User: The target is the SpoVG protein of Sporolituus thermophilus DSM 23256.

Target sequence: MMKITSVMFKKANRQQEKLPGVIAIANIEIENAIVIRDVLFGKYPDDSNKYFLRFPRRKSQIGFYLVAYCISKEIHEQVIAQVIEAWQRIDTNEFEQEGKTVVEIV

Starting nanobody, numbered sequentially: QVQLQESGGGLVQPGGSLRLSCAASGRTFGRRGVGWFRQAPGKGREFVASIGGIDVDTDYTDSVKGRFTISRDNAKNTMYLQMNNLKPEDTATYYCARSAFSIPVRDEDDYLHWGQGTQVTVSS

Structure prediction before any mutation:
Amino acid sequence: MMKITSVMFKKANRQQEKLPGVIAIANIEIENAIVIRDVLFGKYPDDSNKYFLRFPRRKSQIGFYLVAYCISKEIHEQVIAQVIEAWQRIDTNEFEQEGKTVVEIV
Amino acid sequence: QVQLQESGGGLVQPGGSLRLSCAASGRTFGRRGVGWFRQAPGKGREFVASIGGIDVDTDYTDSVKGRFTISRDNAKNTMYLQMNNLKPEDTATYYCARSAFSIPVRDEDDYLHWGQGTQVTVSS
């Protein structure tokens, strides 16, 4: 199982808040080795109430390319489950006051 | 809550040395990386050096490579920046900060807990 070792949650900016369901921006540390920045973290506003991650994209001539992504549904589910667990453990006061907070997953 | 306190700054002549310390209280640095940033008058805060929390990997901005050495002493819950061959352009307020991550990172947005700063002035 791929281990998330730390997540920093940041408040979304005004433009990101216009996207339906966005809760926060997540910078995710994987295996104490790789950080993926600017992953959108949110919850669909429909009846499913499912969480989602949107990995960072870069604009090209013909659209957008993912800068990072999970290569399988199974890996995606492993990643999002760990991010959800981290989100449930945040210091809410620090997040509201500082605009960012960190959860270590050790 | 973690509280960071820098010390060891001062006035020094070019070519001189200083050793900055960053002591953590309340909580230890833990497995998180720690870094030094600096801010000269009228400029933005810039990355200087960082050290990892698990592997003692280090990272330095180019202008200080070979002159500055970052280290940490987990028993004393303290991080150090040894600054040798100081130059006038090293004049700045130096800040220590605790990273969100265990690996060395350069972006100040990845640091959450910051010290108050210590002044380093390099002048004849």
């Amino acid at each position: 199982m791929m281990k998330i070792t730390s997540v920093m949650f940041k408040k979304a900016n005004r433009q990101q808040e216009k996207l339906p369901g966005v809760i926060a921006i997540a910078n995710i540390e994987i295996e104490n080795a790789i950080v993926i920045r600017d992953v959108l973290f949110g919850k669909y506003p429909d009846d499913s109430n499912k969480y989602f991650l949107r990995f960072p994209r870069r604009k090209s001539q013909i659209g957008f390319y993912l800068v990072a992504y999970c290569i399988s549904k199974e890996i995606h589910e492993q990643v999002i489950a760990q991010v959800i667990e981290a989100w449930q453990r945040i210091d809410t006061n620090e997040f509201e006051q500082e605009g960012k907070t960190v959860v270590e997953i050790v | 809550q973690v509280q960071l306190q820098e010390s060891g700054g001062g006035l020094v002549q070019p070519g001189g040395s200083l050793r900055l310390s960053c002591a953590a209280s309340g909580r230890t640095f833990g497995r998180r990386g720690v870094g030094w940033f600096r801010q000269a008058p009228g400029k933005g805060r810039e990355f200087v050096a960082s050290i990892g929390g698990i592997d003692v990997d280090t990272d330095y901005t180019d202008s200080v490579k070979g002159r500055f050495t970052i280290s940490r002493d987990n028993a004393k819950n303290t991080m150090y920046l040894q600054m040798n061959n100081l130059k006038p352009e090293d004049t700045a307020t130096y800040y220590c900060a605790r990273s969100a991550f265990s690996i060395p990172v350069r972006d100040e947005d990845d640091y959450l807990h910051w010290g108050q700063g210590t002044q380093v002035t390099v002048s004849s």

Advisor: All structures and binding outcomes here come from computation, not measurement.

User: What does D107W+D110S do to the binder's affinity for the target?

Advisor: Nothing meaningful; predicted affinity holds steady. Both CDR3 aspartates give up salt bridges to the target's R37, though W107 still rests against it. S110 also loses a hydrogen bond to the target's N27 and only grazes M8. Those charge pairs seem dispensable here, unless the tryptophan compensates. The starting design remains the reference.

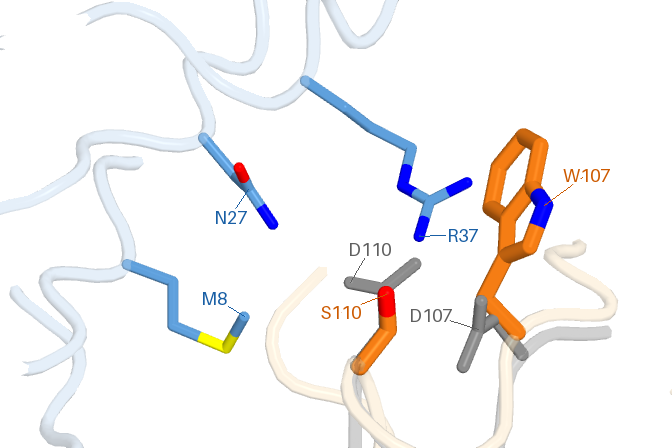
D107W+D110S near target M8, N27 and R37, with old side chains gray, new ones orange and target residues blue. The close-ups each come from a single predicted structure, whose polar contacts are dashed; the description keeps to bonds found in a majority of the models.

User: Is it correct to say that A100R+D110L+Y111L outperforms the reference?

Advisor: No, it is predicted to underperform badly, with no reliable binding pose. In the reference, the binder's A100 sits against the target's M8 and V102, D110 pairs with the target's R37, and Y111's backbone bonds to the target's K100. Arginine may be too bulky for the alanine's spot, but any of the three CDR3 changes could be responsible.

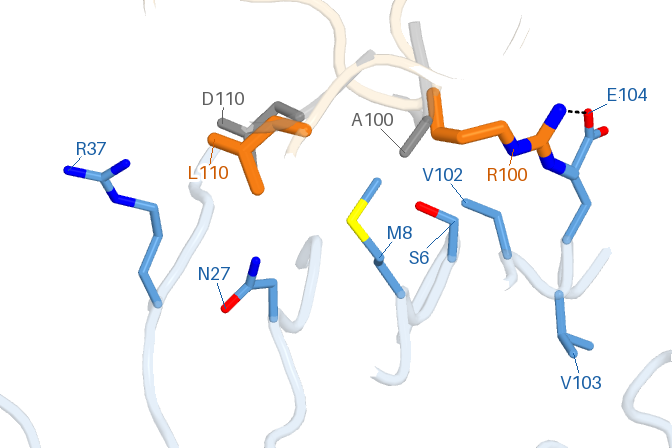
A100R and D110L near target S6, M8, N27, R37 and V102.

User: Is I54F+S102N better, worse or the same for binding?

Advisor: Much worse in the prediction, which finds no convincing complex. The binder's I54, in CDR2, leans on the target's N32, while S102, in CDR3, hydrogen-bonds to the target's E29 and N32. Two larger side chains may crowd that loop of the target.

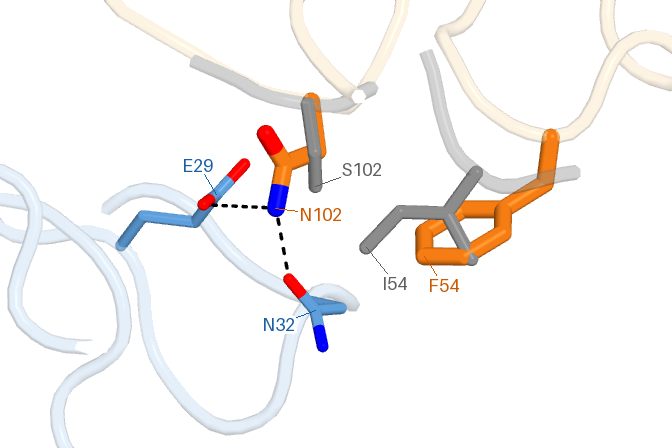
S102N and I54F beside target E29 and N32.

User: What does R31N+R32L+L112V do to affinity?

Advisor: It raises predicted affinity and becomes the reference. In CDR1, R31 hardly reaches the target, whereas N31 makes a backbone hydrogen bond to the target's E104. L32 gives up arginine's salt bridge but still lies against the target's V102 and E104. In CDR3, V112 shifts from the target's K100 to M8 and V102. Covering this hydrophobic patch may matter more than charge pairing, though the changes share the credit.

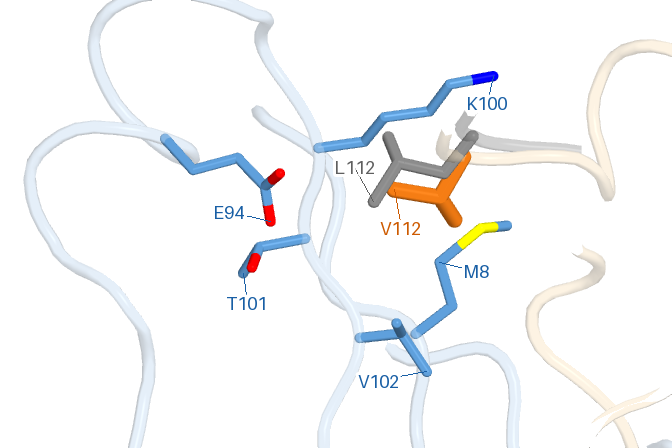
L112V among target M8, E94, K100, T101 and V102.

User: Does A100P+D107E outperform the new reference?

Advisor: No, it falls far short, with no dependable pose predicted. The binder's A100 forms a backbone hydrogen bond with S6 in a target strand, while D107 only brushes the target's R37. Proline lacks an amide hydrogen and constrains the backbone, making it the likelier culprit.

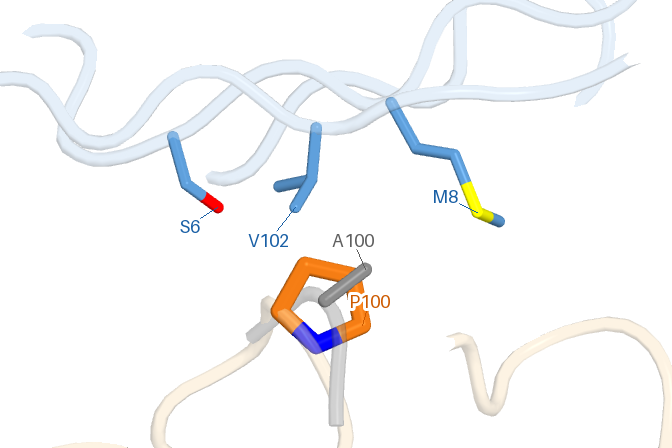
A100P beside target S6, M8 and V102.

User: Is F101Y+H113M better, worse or the same?

Advisor: Worse, as modelled. In CDR3, Y101 gains a hydrogen bond to the target's N27 but leaves M8, and M113 cannot keep histidine's hydrogen bond to E94 in a target helix. The binder's I103 also loses its hold on the target's E29, A33 and V35. One new bond apparently cannot repay these losses.

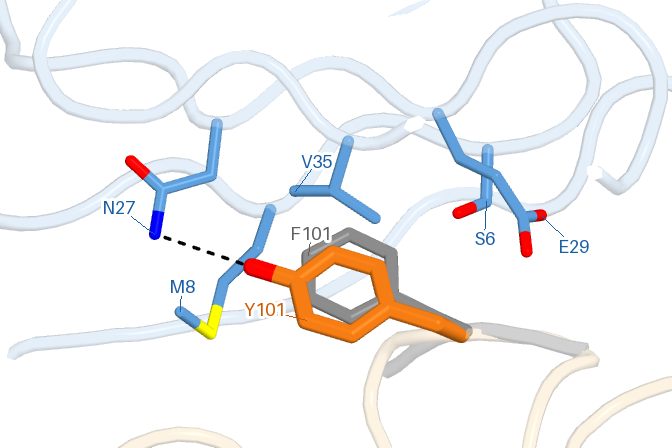
F101Y among target S6, M8, N27, E29 and V35.

User: What does N31P+I54F+R98I do to affinity?

Advisor: It lowers predicted affinity sharply. P31 touches the target's E104 but loses the backbone hydrogen bond. F54 meets the target's N32 as isoleucine does, and I98, in CDR3, drops arginine's faint contacts. The binder's L32 also leaves the target's V102. A weakened CDR1 grip is plausible, despite a new salt bridge from the binder's R27 to E104.

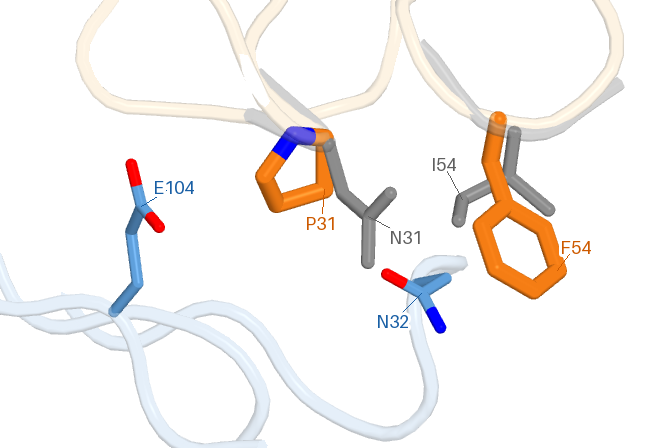
N31P and I54F with target N32 and E104.

User: Is it correct that F101M+D109S+D110E outperforms the reference?

Advisor: No, it is predicted to do far worse, without a credible pose. In the reference, the binder's F101 spans the target's M8, N27, E29 and V35, D109 bridges the target's K10 and K100, and D110 pairs with the target's R37. Removing the ring and one charge while lengthening another acid may disturb too much of CDR3 at once.

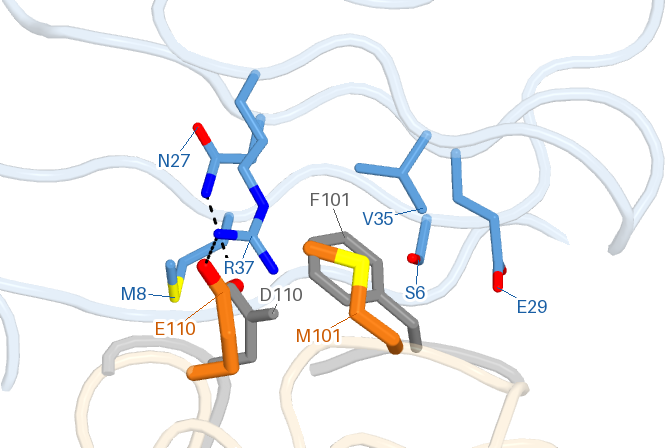
F101M and D110E near target M8, N27, E29, V35 and R37.

User: Is D109N+Y111W better, worse or the same?

Advisor: Predicted binding is worse. Both positions keep their backbone hydrogen bonds to the target's K100, but neutral N109 loses the salt bridges to the target's K10 and K100, and the larger W111 adds no contact. The missing charge is the natural suspect.

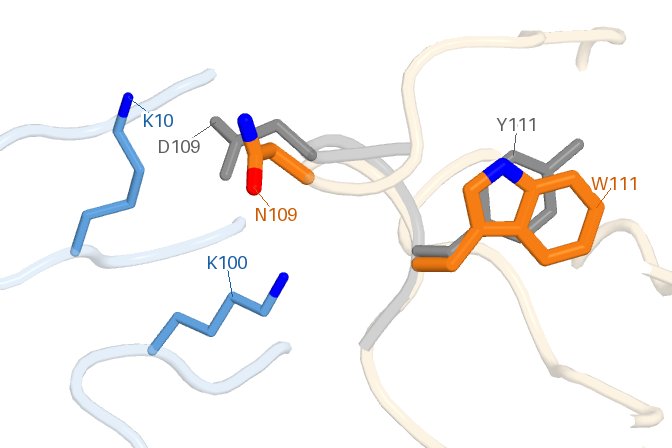
D109N+Y111W beside target K10 and K100.

User: What does R98N+A100G+Y111H do to affinity?

Advisor: It lowers the computed affinity. G100 keeps the backbone bond to the target's S6, but without alanine's methyl group it no longer touches the target's M8 and V102. N98 sheds only marginal contacts, and H111 retains its backbone bond. Lost hydrophobic packing, or glycine's flexibility, could explain the drop.

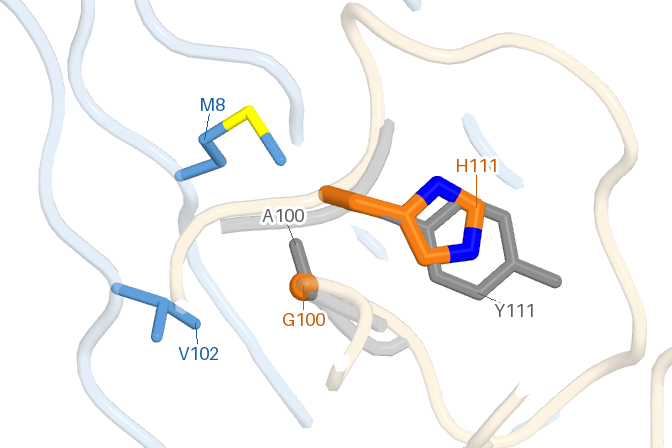
A100G and Y111H with target M8 and V102.

User: Does I103Y+D109E outperform the reference?

Advisor: No, it is expected to underperform. In CDR3, Y103 keeps contact with the target's V35 but loses A33 and the backbone bond to E29. E109 still pairs with the target's K10, but its salt bridge to K100 goes. Both sites seem sensitive to size, since even preserving the charge at 109 does not preserve both bridges.

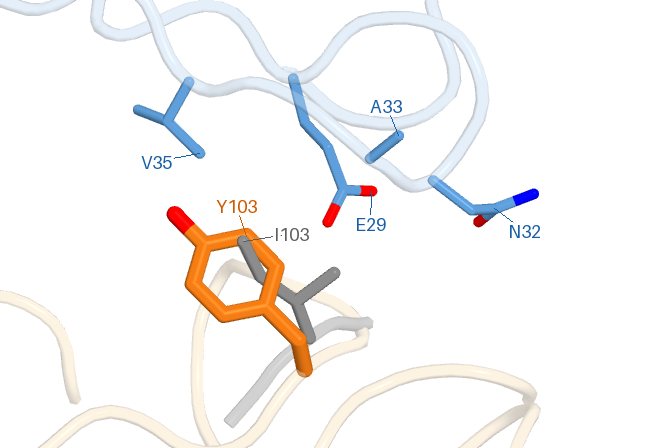
I103Y among target E29, N32, A33 and V35.

User: Is I54V+D55T better, worse or the same?

Advisor: Better, according to the prediction, so both CDR2 changes carry forward into the reference. The smaller V54 still rests on the target's N32, and neither D55 nor T55 steadily touches the target. The contacts do not explain the gain.

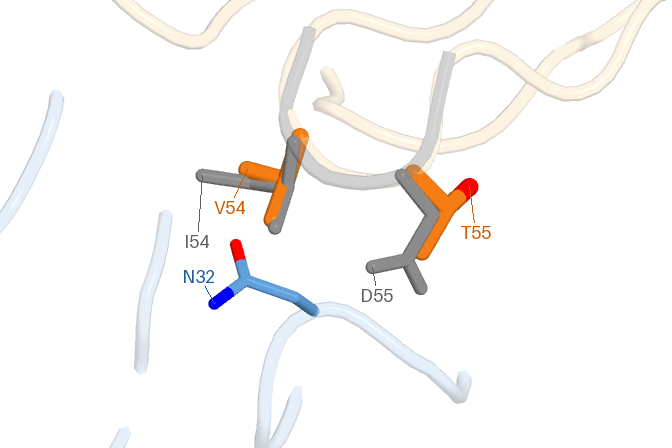
I54V+D55T near target N32.

User: What does S102L+D107Q do to affinity?

Advisor: It lowers predicted affinity. L102 keeps the backbone bond to the target's E29 and lies against T5, E29 and N32, but loses serine's side-chain hydrogen bonds to the last two. Q107 moves into closer contact with the target's R37. This polar site probably values a hydroxyl above extra packing.

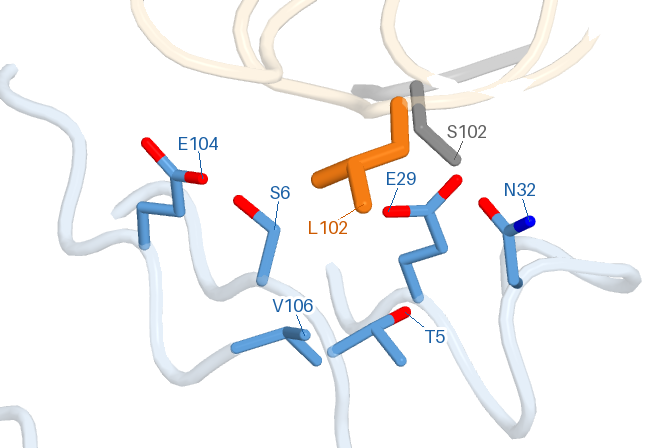
S102L near target T5, S6, E29 and N32.

User: Is it correct that D109G+Y111L outperforms the reference?

Advisor: No, the model has it underperforming by a wide margin. Both backbone bonds to the target's K100 survive, but G109 loses the two lysine salt bridges, and the binder's L32 slips off the target's V102. A new bridge from the binder's D107 to the target's R37 does not rescue it. Charge at 109 again looks important, though losing the ring at 111 may contribute.

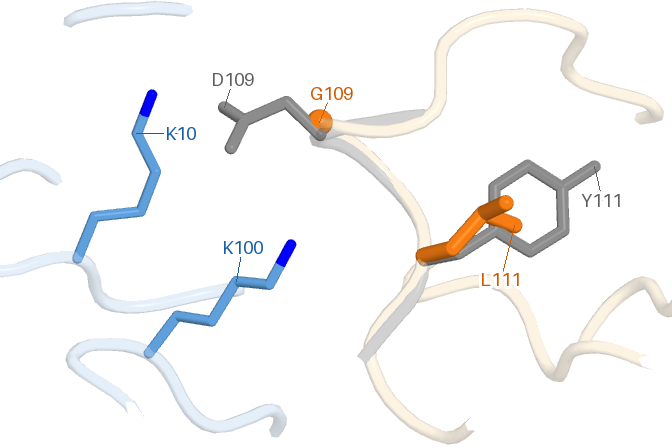
D109G+Y111L beside target K10 and K100.

User: Is A100G+F101Y+I103P better, worse or the same?

Advisor: Much worse, as predicted from its structure. G100 again leaves the target's M8 and V102. P103 loses the backbone bond to the target's E29 and most of its packing, and the binder's neighboring S102 loses its side-chain hydrogen bonds. Y101 keeps phenylalanine's contacts and adds a bond to the target's N27, so the glycine and proline look more responsible.

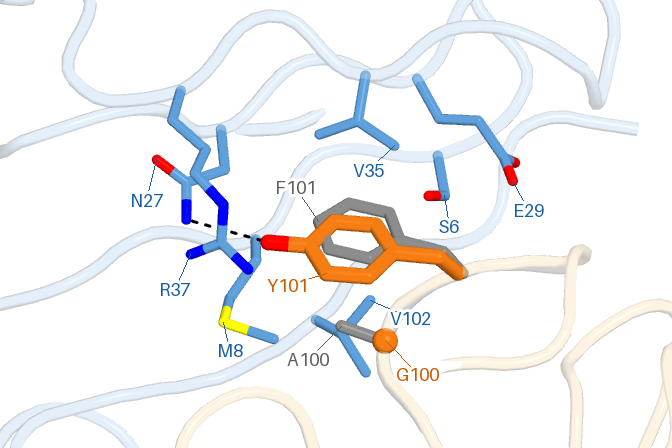
F101Y and A100G among target S6, M8, N27, E29, V35 and V102.

User: What does D57T+S102T do to affinity?

Advisor: It raises predicted affinity, and this variant becomes the reference. T102 keeps all of serine's hydrogen bonds to the target's E29 and N32 and adds packing against E29, while the binder's I103 now reaches N32 too. Threonine plausibly suits the site by offering both a hydroxyl and a methyl group. Position 57, in CDR2, makes no steady contact before or after, but an indirect contribution remains possible.

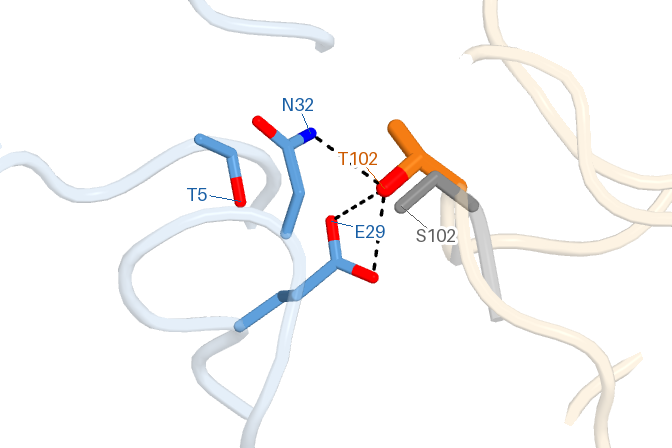
S102T beside target T5, E29 and N32.

User: Does F101M+D110T outperform that reference?

Advisor: No, its predicted binding is far weaker. M101 keeps the target's N27, E29 and V35 but loses M8. T110 gives up the salt bridge to the target's R37, which the binder's D107 takes over. Since D110S was tolerated in the first step, losing the aromatic ring is the likelier cause, although the background differs.

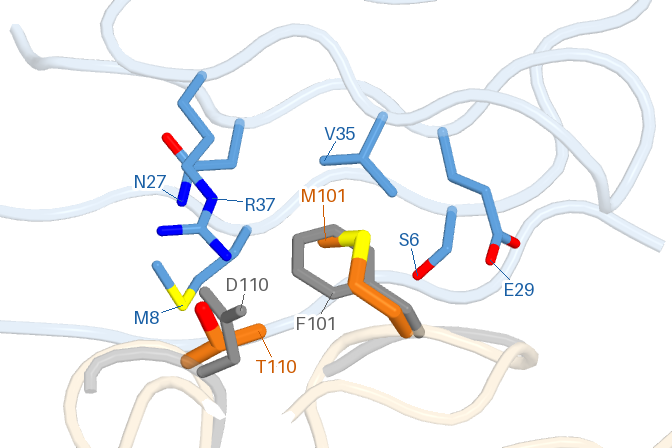
F101M+D110T near target M8, N27, E29, V35 and R37.

User: Which design is best overall?

Advisor: The one carrying R31N+R32L+I54V+D55T+D57T+S102T+L112V. It is predicted to bind far better than the start, with moderate confidence in the modelled interface.

Final sequence: QVQLQESGGGLVQPGGSLRLSCAASGRTFGNLGVGWFRQAPGKGREFVASIGGVTVTTDYTDSVKGRFTISRDNAKNTMYLQMNNLKPEDTATYYCARSAFTIPVRDEDDYVHWGQGTQVTVSS

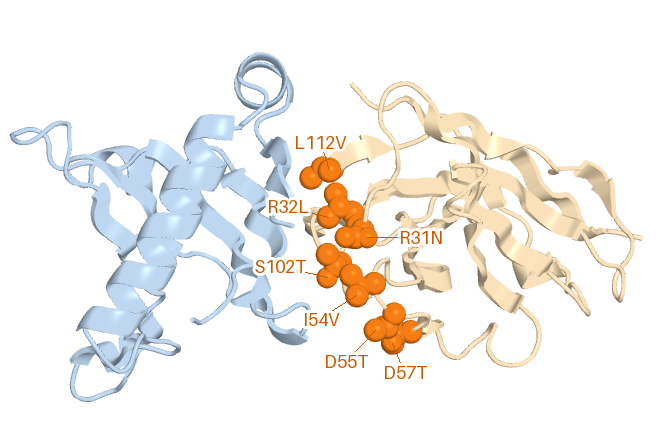
The final complex, with the target pale blue, the binder pale orange and the changed side chains as orange spheres.

User: What does this target want from a binder?

Advisor: The predictions favor a CDR3 that combines backbone hydrogen bonds with closely fitted side chains, though every step combines changes, so single-position preferences are inferences. The binder's A100, L32 and V112 supply small or aliphatic groups over the target's M8 and V102 patch, and F101 lays an aromatic ring across the target's M8, N27, E29 and V35. Binder position 102 favors a small hydroxyl side chain, especially threonine, for the target's E29 and N32, and 103 favors isoleucine against A33 and V35.

Aspartate at binder position 109 suits the target's K10 and K100. The binder's N31 and H113 provide hydrogen bonds to the target's E104 and E94, and Y111 adds a backbone bond to K100. Salt bridges to the target's R37 look more negotiable.

The predictions argue against proline at binder positions 31, 100 and 103, glycine or arginine at 100, methionine at 101, bulkier residues at 54, 102 and 103, and replacing D109.